The starting design is a helical minibinder of 83 residues, modelled against a VapC family toxin from a type II toxin-antitoxin system of a Chloroflexota bacterium.

Target sequence: MPIYYLDTSALLKYYIQEPGTDFMVELLESNAARDQFLTSTFALLELSSAIFRRFHVQTARDIQLRFDEDTGVRFNFWPLDMVVLSYAVASVRDFRLRTGDMVHLSSALTIVAINNNIGDSFMVSSDKELLNAAASTDLIALDPQAPDSLDLINQLRSSGQ

Starting design: GKRQKRLRPVVGSLAKIHKEVELPDGTVDVALFKRRVAQVPENALPDMQALAKIVEDFAKENGSITAEEFGLLMPRFLASIPD

In silico complex, binder last:
Amino acid sequence: MPIYYLDTSALLKYYIQEPGTDFMVELLESNAARDQFLTSTFALLELSSAIFRRFHVQTARDIQLRFDEDTGVRFNFWPLDMVVLSYAVASVRDFRLRTGDMVHLSSALTIVAINNNIGDSFMVSSDKELLNAAASTDLIALDPQAPDSLDLINQLRSSGQ
Amino acid sequence: GKRQKRLRPVVGSLAKIHKEVELPDGTVDVALFKRRVAQVPENALPDMQALAKIVEDFAKENGSITAEEFGLLMPRFLASIPD
């Protein structure tokens, strides 16, 4: 069962037209029934902060509403709890990521550890440092902005059924 | 690397257990924690047993261990797992 972990950079591309939006639309809207989409509860803060900083308040409210309507339907949250935080603290010396990236990596790795889903868990992000760190772990890195990204979705969907 | 492969099963075990062992009064059920630790996968067992000892010793010394105190022990314990 494929698990796609979405960091905030990936989530934003679904709601704001920018490079990688086509990938996110295809990933989230053409999904198989078995696909799971997860992010951190920390993304509630990051996403809201990003949209209210970038847009006039009315536009930001509209984007926030679209995101809120999708929660619990299109994707779900993994809690930023003491286990995830402790894993992040213990792992900073191994990856040297910024704080937010480390939270997302440790959340995704905790999900892998619980589900024992090696080879079928993906880190979806446009952050190069986070993607590189994820690629050195049990996660498969997916960059919405990569030239072959749409072809990769088609390949994943064909092999996984 | 090697350290992350060792951390993964320990983190997975903690994620499954840590809420289960919290009592309504905000303390940790140390006996239940020890029982659940005995059931973890083989590749997590030595590290989880070491954590269970730390938790048990803390509770013996202080009379109890709260869920908050247990949570604050986690990052130090995971960081102590060698490179």
């Amino acid at each position: 069962m494929p698990i796609y972990y979405l960091d905030t950079s990936a989530l934003l591309k679904y709601y704001i037209q920018e490079p990688g939006t086509d990938f996110m639309v295809e990933l989230l809207e053409s999904n198989a029934a078995r696909d799971q989409f997860l992010t951190s509860t920390f993304a509630l803060l990051e996403l809201s902060s990003a949209i209210f900083r970038r847009f006039h308040v009315q536009t930001a409210r509209d984007i926030q509403l679209r995101f809120d309507e999708d929660t619990g339907v299109r994707f779900n949250f993994w809690p930023l709890d003491m286990v995830v935080l402790s894993y992040a603290v213990a792992s900073v010396r191994d990856f040297r990521l910024r704080t937010g990236d480390m939270v997302h990596l440790s959340s995704a790795l905790t999900i892998v550890a619980i589900n024992n889903n090696i080879g079928d868990s993906f880190m979806v992000s446009s952050d190069k440092e986070l993607l590189n760190a994820a690629a050195s772990t049990d996660l498969i890195a997916l960059d919405p902005q990569a030239p072959d990204s749409l072809d990769l979705i088609n390949q994943l969907r064909s092999s996984g059924q | 690397g090697k350290r992350q492969k060792r951390l993964r099963p320990v983190v997975g075990s903690l994620a499954k257990i840590h809420k289960e062992v919290e009592l309504p009064d905000g303390t940790v059920d140390v006996a239940l924690f020890k029982r659940r630790v005995a059931q973890v996968p083989e590749n997590a067992l030595p590290d989880m047993q070491a954590l269970a000892k730390i938790v048990e010793d803390f509770a013996k010394e202080n009379g109890s261990i709260t869920a908050e105190e247990f949570g604050l022990l986690m990052p130090r314990f995971l960081a102590s797992i060698p490179d």

All structures here are computed, and every effect on binding comes from a calculated interface score rather than an experiment.

The binder rests on the target through helices 1 and 4. On helix 1, R3 and R8 form salt bridges with target D94 and D138, and Q4 hydrogen-bonds to target Y87, S91 and D94. Binder L7, V11, L14, A15, K16 and H18 cover a largely nonpolar strip formed by target V83, Y87, T110 and I114. On helix 4, M74, P75, L78 and A79 lie along the target helix from M82 to A90, and the binder's tail reaches target R93.

The first step, I81->W in that tail, leaves the score essentially unchanged. Either residue hydrogen-bonds to target R93 through its backbone, so the larger side chain appears to add nothing.

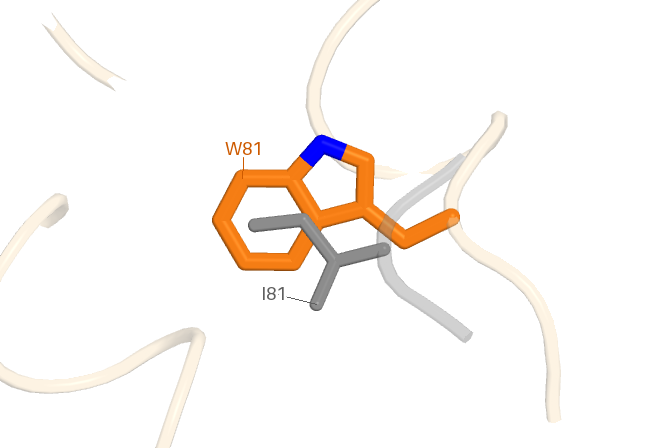
Binder I81->W, with the old side chain in gray and the new one in orange; target residues, blue in these close-ups, are too distant to appear here. In every panel, a dashed line is a polar contact in that particular model; the description keeps to bonds found in a majority of the models.

L78->Q on helix 4 scores far below the starting design. Leucine packs against target S86, while the glutamine variant cannot be placed with confidence. A polar amide may be a poor substitute in a spot flanked by target Y87 and A90.

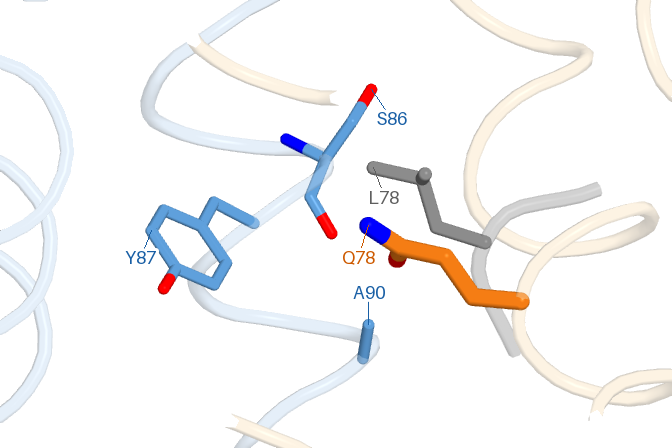
Binder L78->Q beside target S86, Y87 and A90.

With H18->D on helix 1, the design comes out ahead in the prediction. Aspartate keeps histidine's contact with target V83 but brings a negative charge near target D81, which would ordinarily be unfavorable. Binder R8 also shifts from target A113 to L109. These contacts do not clearly explain the gain. The variant becomes the working design, on which the next mutations are made.

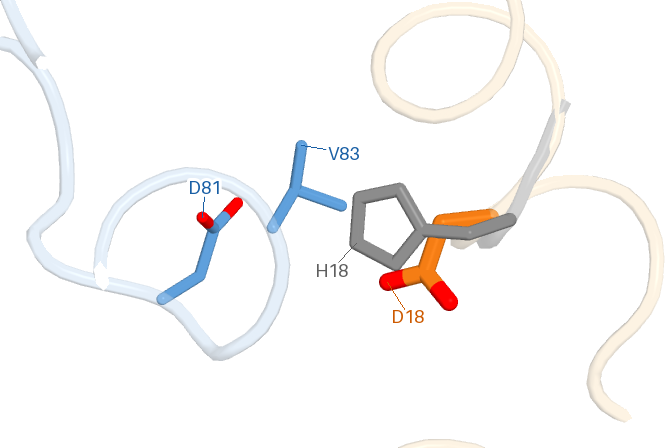
Binder H18->D near target D81 and V83.

Q4->H is expected to give a weaker binder than the working design. Glutamine's amide can both donate and accept hydrogen bonds, and here it engages target Y87, S91 and D94 while the side chain lies against Y87 and F95. Histidine gives all this up and touches target T137 instead, suggesting that its rigid ring fits the site less well.

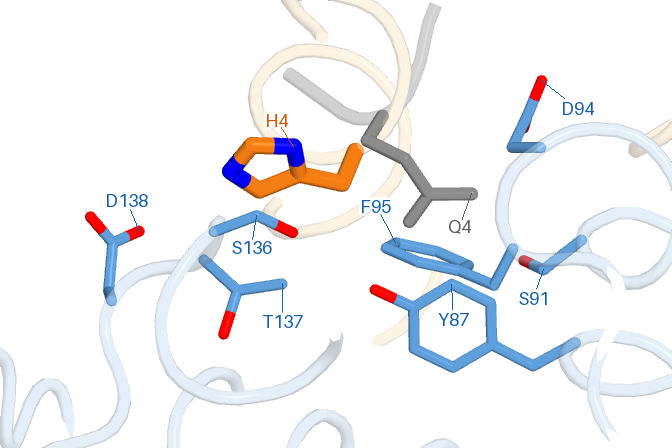
Binder Q4->H among target Y87, S91, D94, F95 and T137.

After P75->L on helix 4, the design is predicted to bind more tightly. Leucine meets the same target residues as proline, S86 and V89, and neighboring binder M74 now reaches target S86 too. Proline lacks the backbone NH used in helical hydrogen bonding, so replacing it may let the helix settle better. L75 joins D18 in the working design.

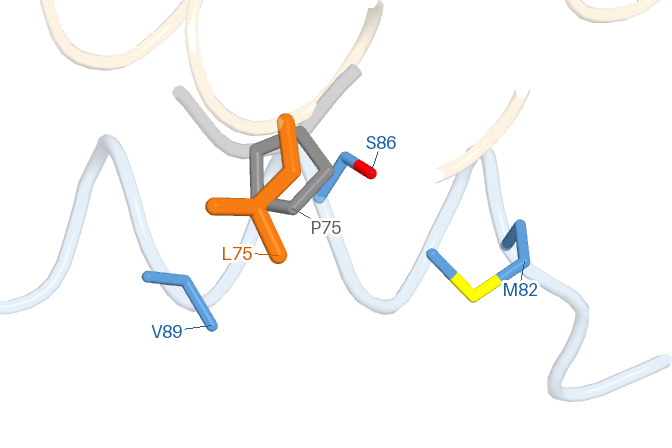
Binder P75->L facing target M82, S86 and V89.

The next step, A52->L on helix 3, makes no real difference to the score. Neither side chain has a steady contact with the target, and alanine stays.

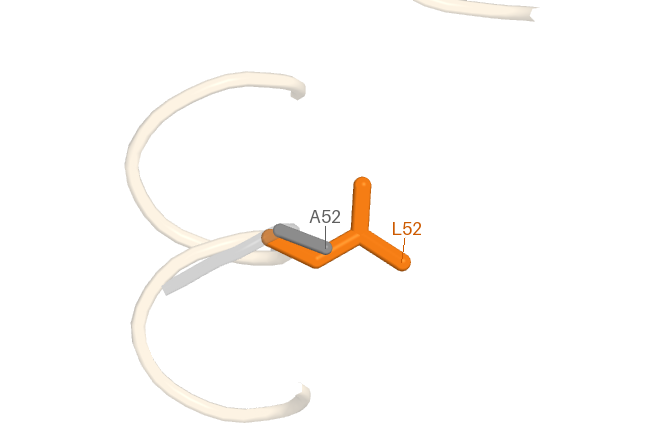
Binder A52->L, with no target residue near enough to show.

V11->M on helix 1 falls far behind in the prediction. Valine sits against target Y87 and T110, whereas methionine leaves T110 and reaches V83. Up the helix, binder R3 loses its salt bridge, and Q4 its side-chain hydrogen bonds to target Y87 and S91. Both valine and methionine are hydrophobic, so the likely problem is shape: this site seems to suit a compact side chain.

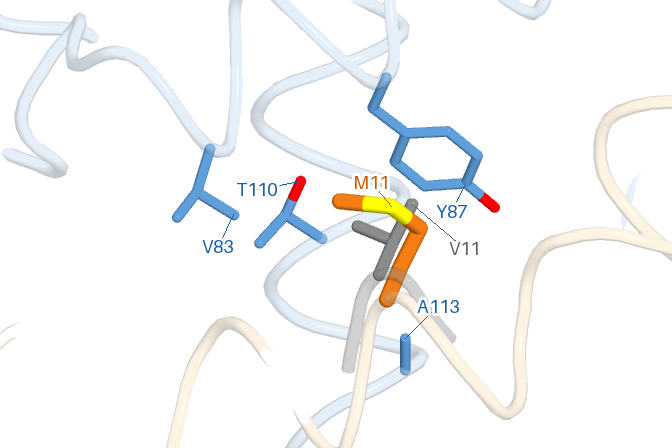
Binder V11->M among target V83, Y87, T110 and A113.

G71->I on helix 4 is markedly inferior by the score. Glycine only grazes target M82 and S86. Isoleucine gains a contact with M82, but binder M74 loses its own with target S86, as though the added bulk holds the helix away.

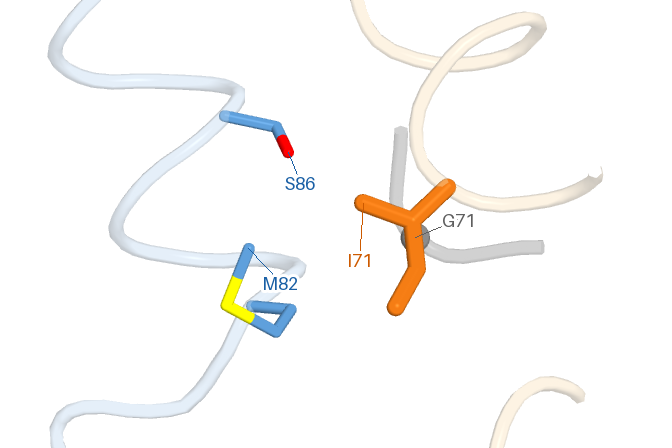
Binder G71->I next to target M82 and S86.

L75->V scores level with the working design. The smaller valine still touches target S86 and V89, so leucine's extra length seems unnecessary. L75 is retained.

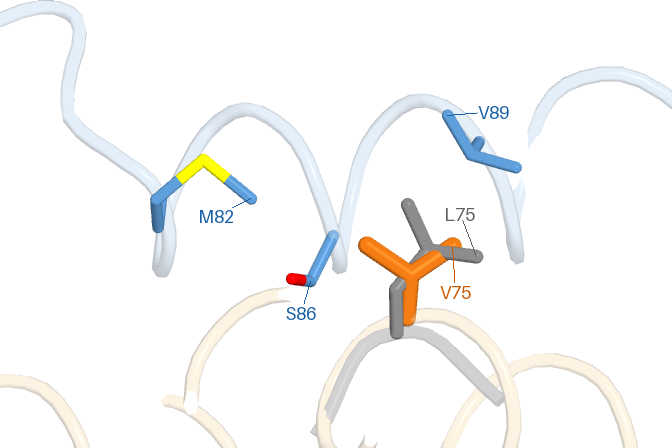
Binder L75->V opposite target M82, S86 and V89.

G71->L is predicted to bind much more weakly. Like isoleucine, leucine presses against target M82, which glycine merely brushes. Since differently branched side chains fare equally badly, lack of room is a plausible cause. A new hydrophobic contact is not necessarily a gain.

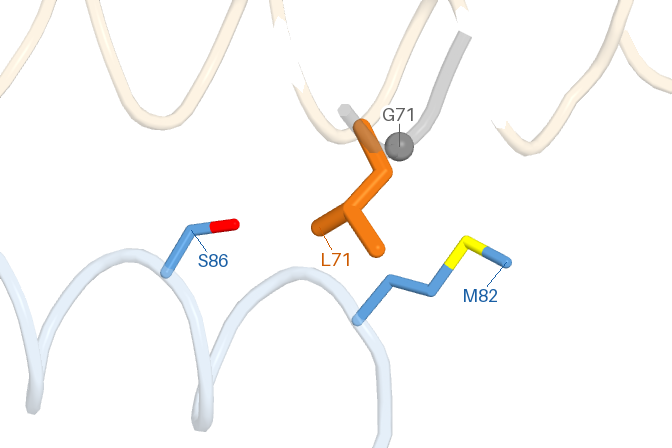
Binder G71->L alongside target M82 and S86.

D18->P lands far below the working design in score. Aspartate rests on target V83, but with proline no reliable binding arrangement emerges. Although the mutation removes the like-charge pairing with target D81, it puts proline into a helix, probably distorting this end of the binding surface.

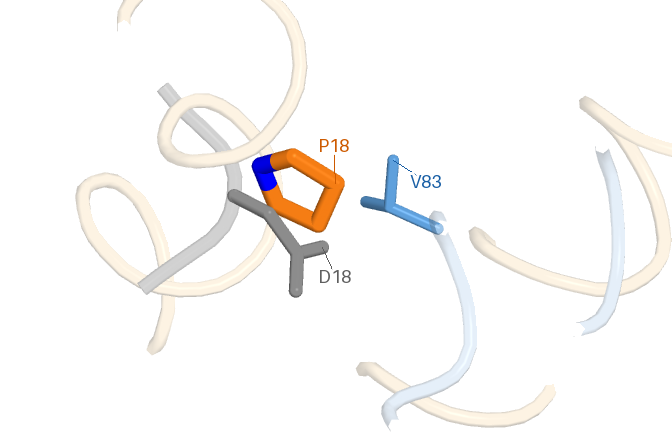
Binder D18->P laid onto the earlier design's pose, near target V83.

A79->G on helix 4 comes out neither ahead nor behind. In the working design, alanine only skims target A90 and R93, and glycine does likewise. The methyl group apparently contributes little, and the mutation is not kept.

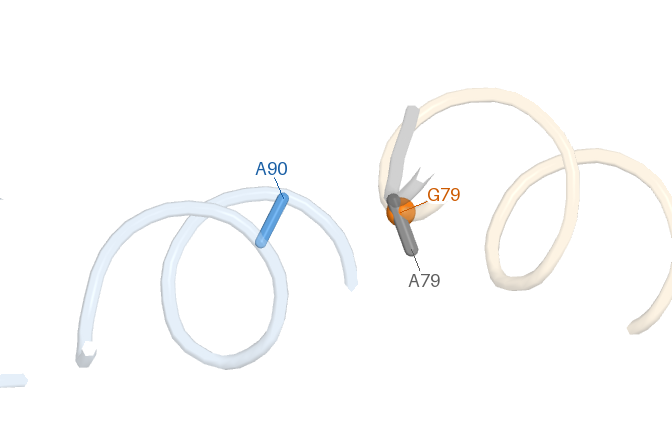
Binder A79->G near target A90.

With L75->K, predicted binding is about the same. Lysine preserves leucine's packing on target S86 and V89, presumably through the hydrocarbon part of its side chain, and adds a hydrogen bond with S86 involving the backbone. The position tolerates a charge without profiting from it.

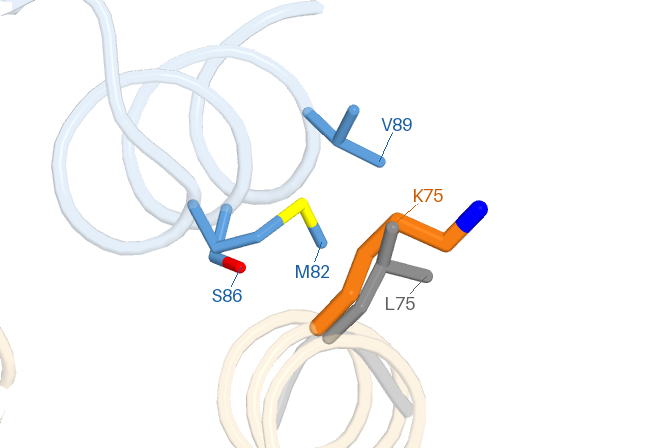
Binder L75->K with target M82, S86 and V89.

L75->H also ties with the working design. Histidine keeps the contact with target V89 but loses the one with S86. Valine, lysine and histidine all match leucine, which suggests that the earlier gain owes more to removing proline than to any particular replacement.

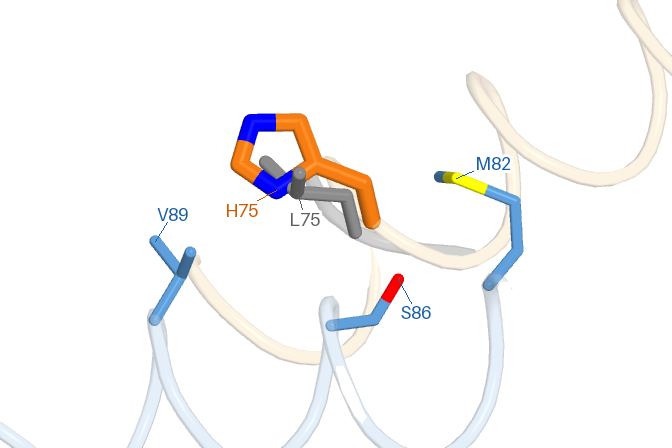
Binder L75->H beside target M82, S86 and V89.

For G12->A on helix 1, the score hardly moves. The added methyl group turns a glancing approach to target A113 and I114 into real packing. There seems to be room for it, but no clear reward, so glycine remains.

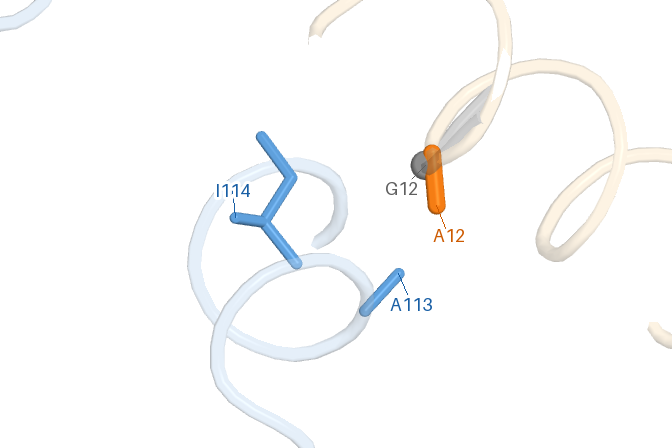
Binder G12->A against target A113 and I114.

K19->R on helix 1 is expected to bind about as well as the working design. Lysine scarcely reaches target D81, while arginine forms a salt bridge with it and touches target P79. Meanwhile, binder R3 loses its salt bridge and Q4 its side-chain hydrogen bonds to target Y87 and S91. The gains and losses may cancel.

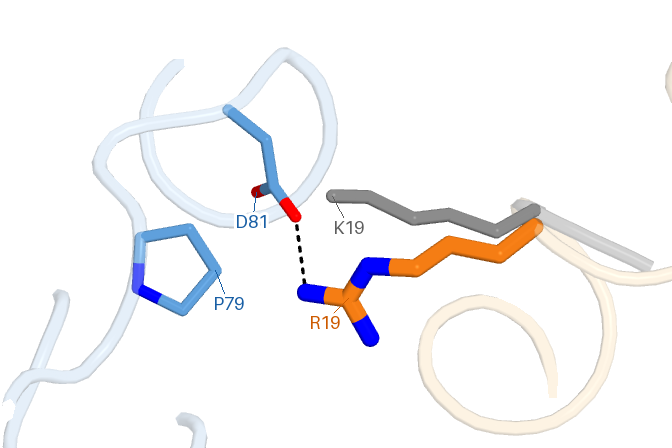
Binder K19->R near target P79 and D81.

R3->M is neither superior nor inferior by the score. Arginine pairs with target D94 and hydrogen-bonds to the backbone of target A90, but also sits near the positive target R93. Methionine drops both attraction and repulsion, packs on target S91 and R93, and makes a backbone hydrogen bond with D94. Binder Q4 trades its side-chain hydrogen bonds for backbone ones. A charge at position 3 thus looks dispensable.

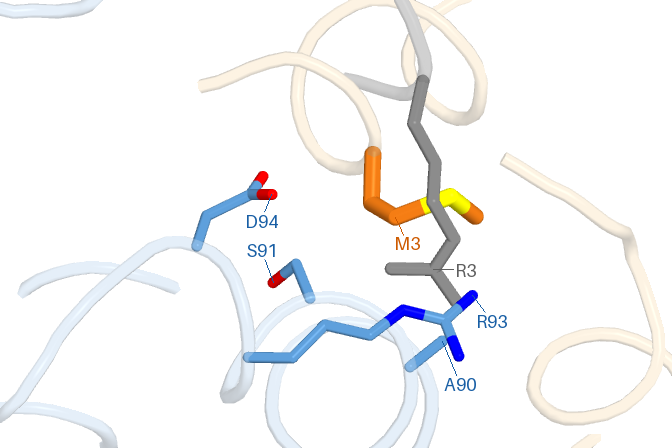
Binder R3->M among target A90, S91, R93 and D94.

L72->F on helix 4 leaves the prediction much as it was. Both side chains make only marginal contact with target M82. Far away, binder R3 and Q4 again lose the salt bridge and the side-chain bonds to target Y87 and S91. Since that shift recurs at no apparent cost, those particular bonds probably do not alone explain the results of Q4->H or V11->M.

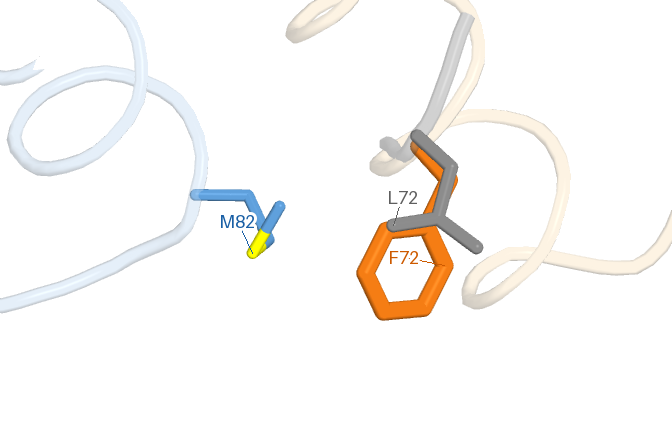
Binder L72->F near target M82.

The best design overall carries H18->D and P75->L. It scores above the starting design, and its interface is predicted with confidence.

Final design: GKRQKRLRPVVGSLAKIDKEVELPDGTVDVALFKRRVAQVPENALPDMQALAKIVEDFAKENGSITAEEFGLLMLRFLASIPD

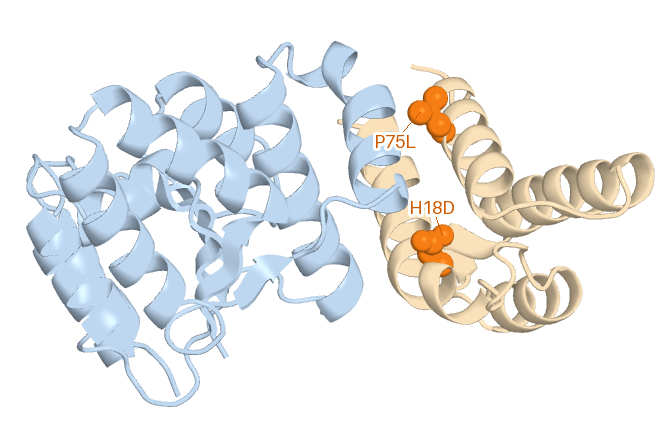
The whole final complex, with the target in pale blue, the binder in pale orange and the side chains that differ from the start as orange spheres.

For this target, the predictions favor a pair of helices fitted closely around the stretch from target M82 to F95. On binder helix 1, they prefer compact, hydrophobic valine to methionine at position 11, against target Y87 and T110, and glutamine to histidine at position 4, beside target Y87 and F95. Aspartate is the best residue tried at binder position 18, for reasons that remain unclear. Binder L7 and L14 add nonpolar packing, and R8 and D83 pair with target D138 and R93, though none of these is tested by mutation.

On binder helix 4, the predictions favor hydrophobic leucine at position 78, against target S86, and glycine at position 71, where space near target M82 seems tight. Position 75 accepts varied side chains that reach target V89. The choices to avoid are proline at binder positions 18 and 75, bulk at 71, a longer side chain such as methionine at 11, and a polar one such as glutamine at 78. The changes tried at binder positions 3, 12, 19, 52, 72, 79 and 81 bring no clear predicted benefit, even when they add contacts.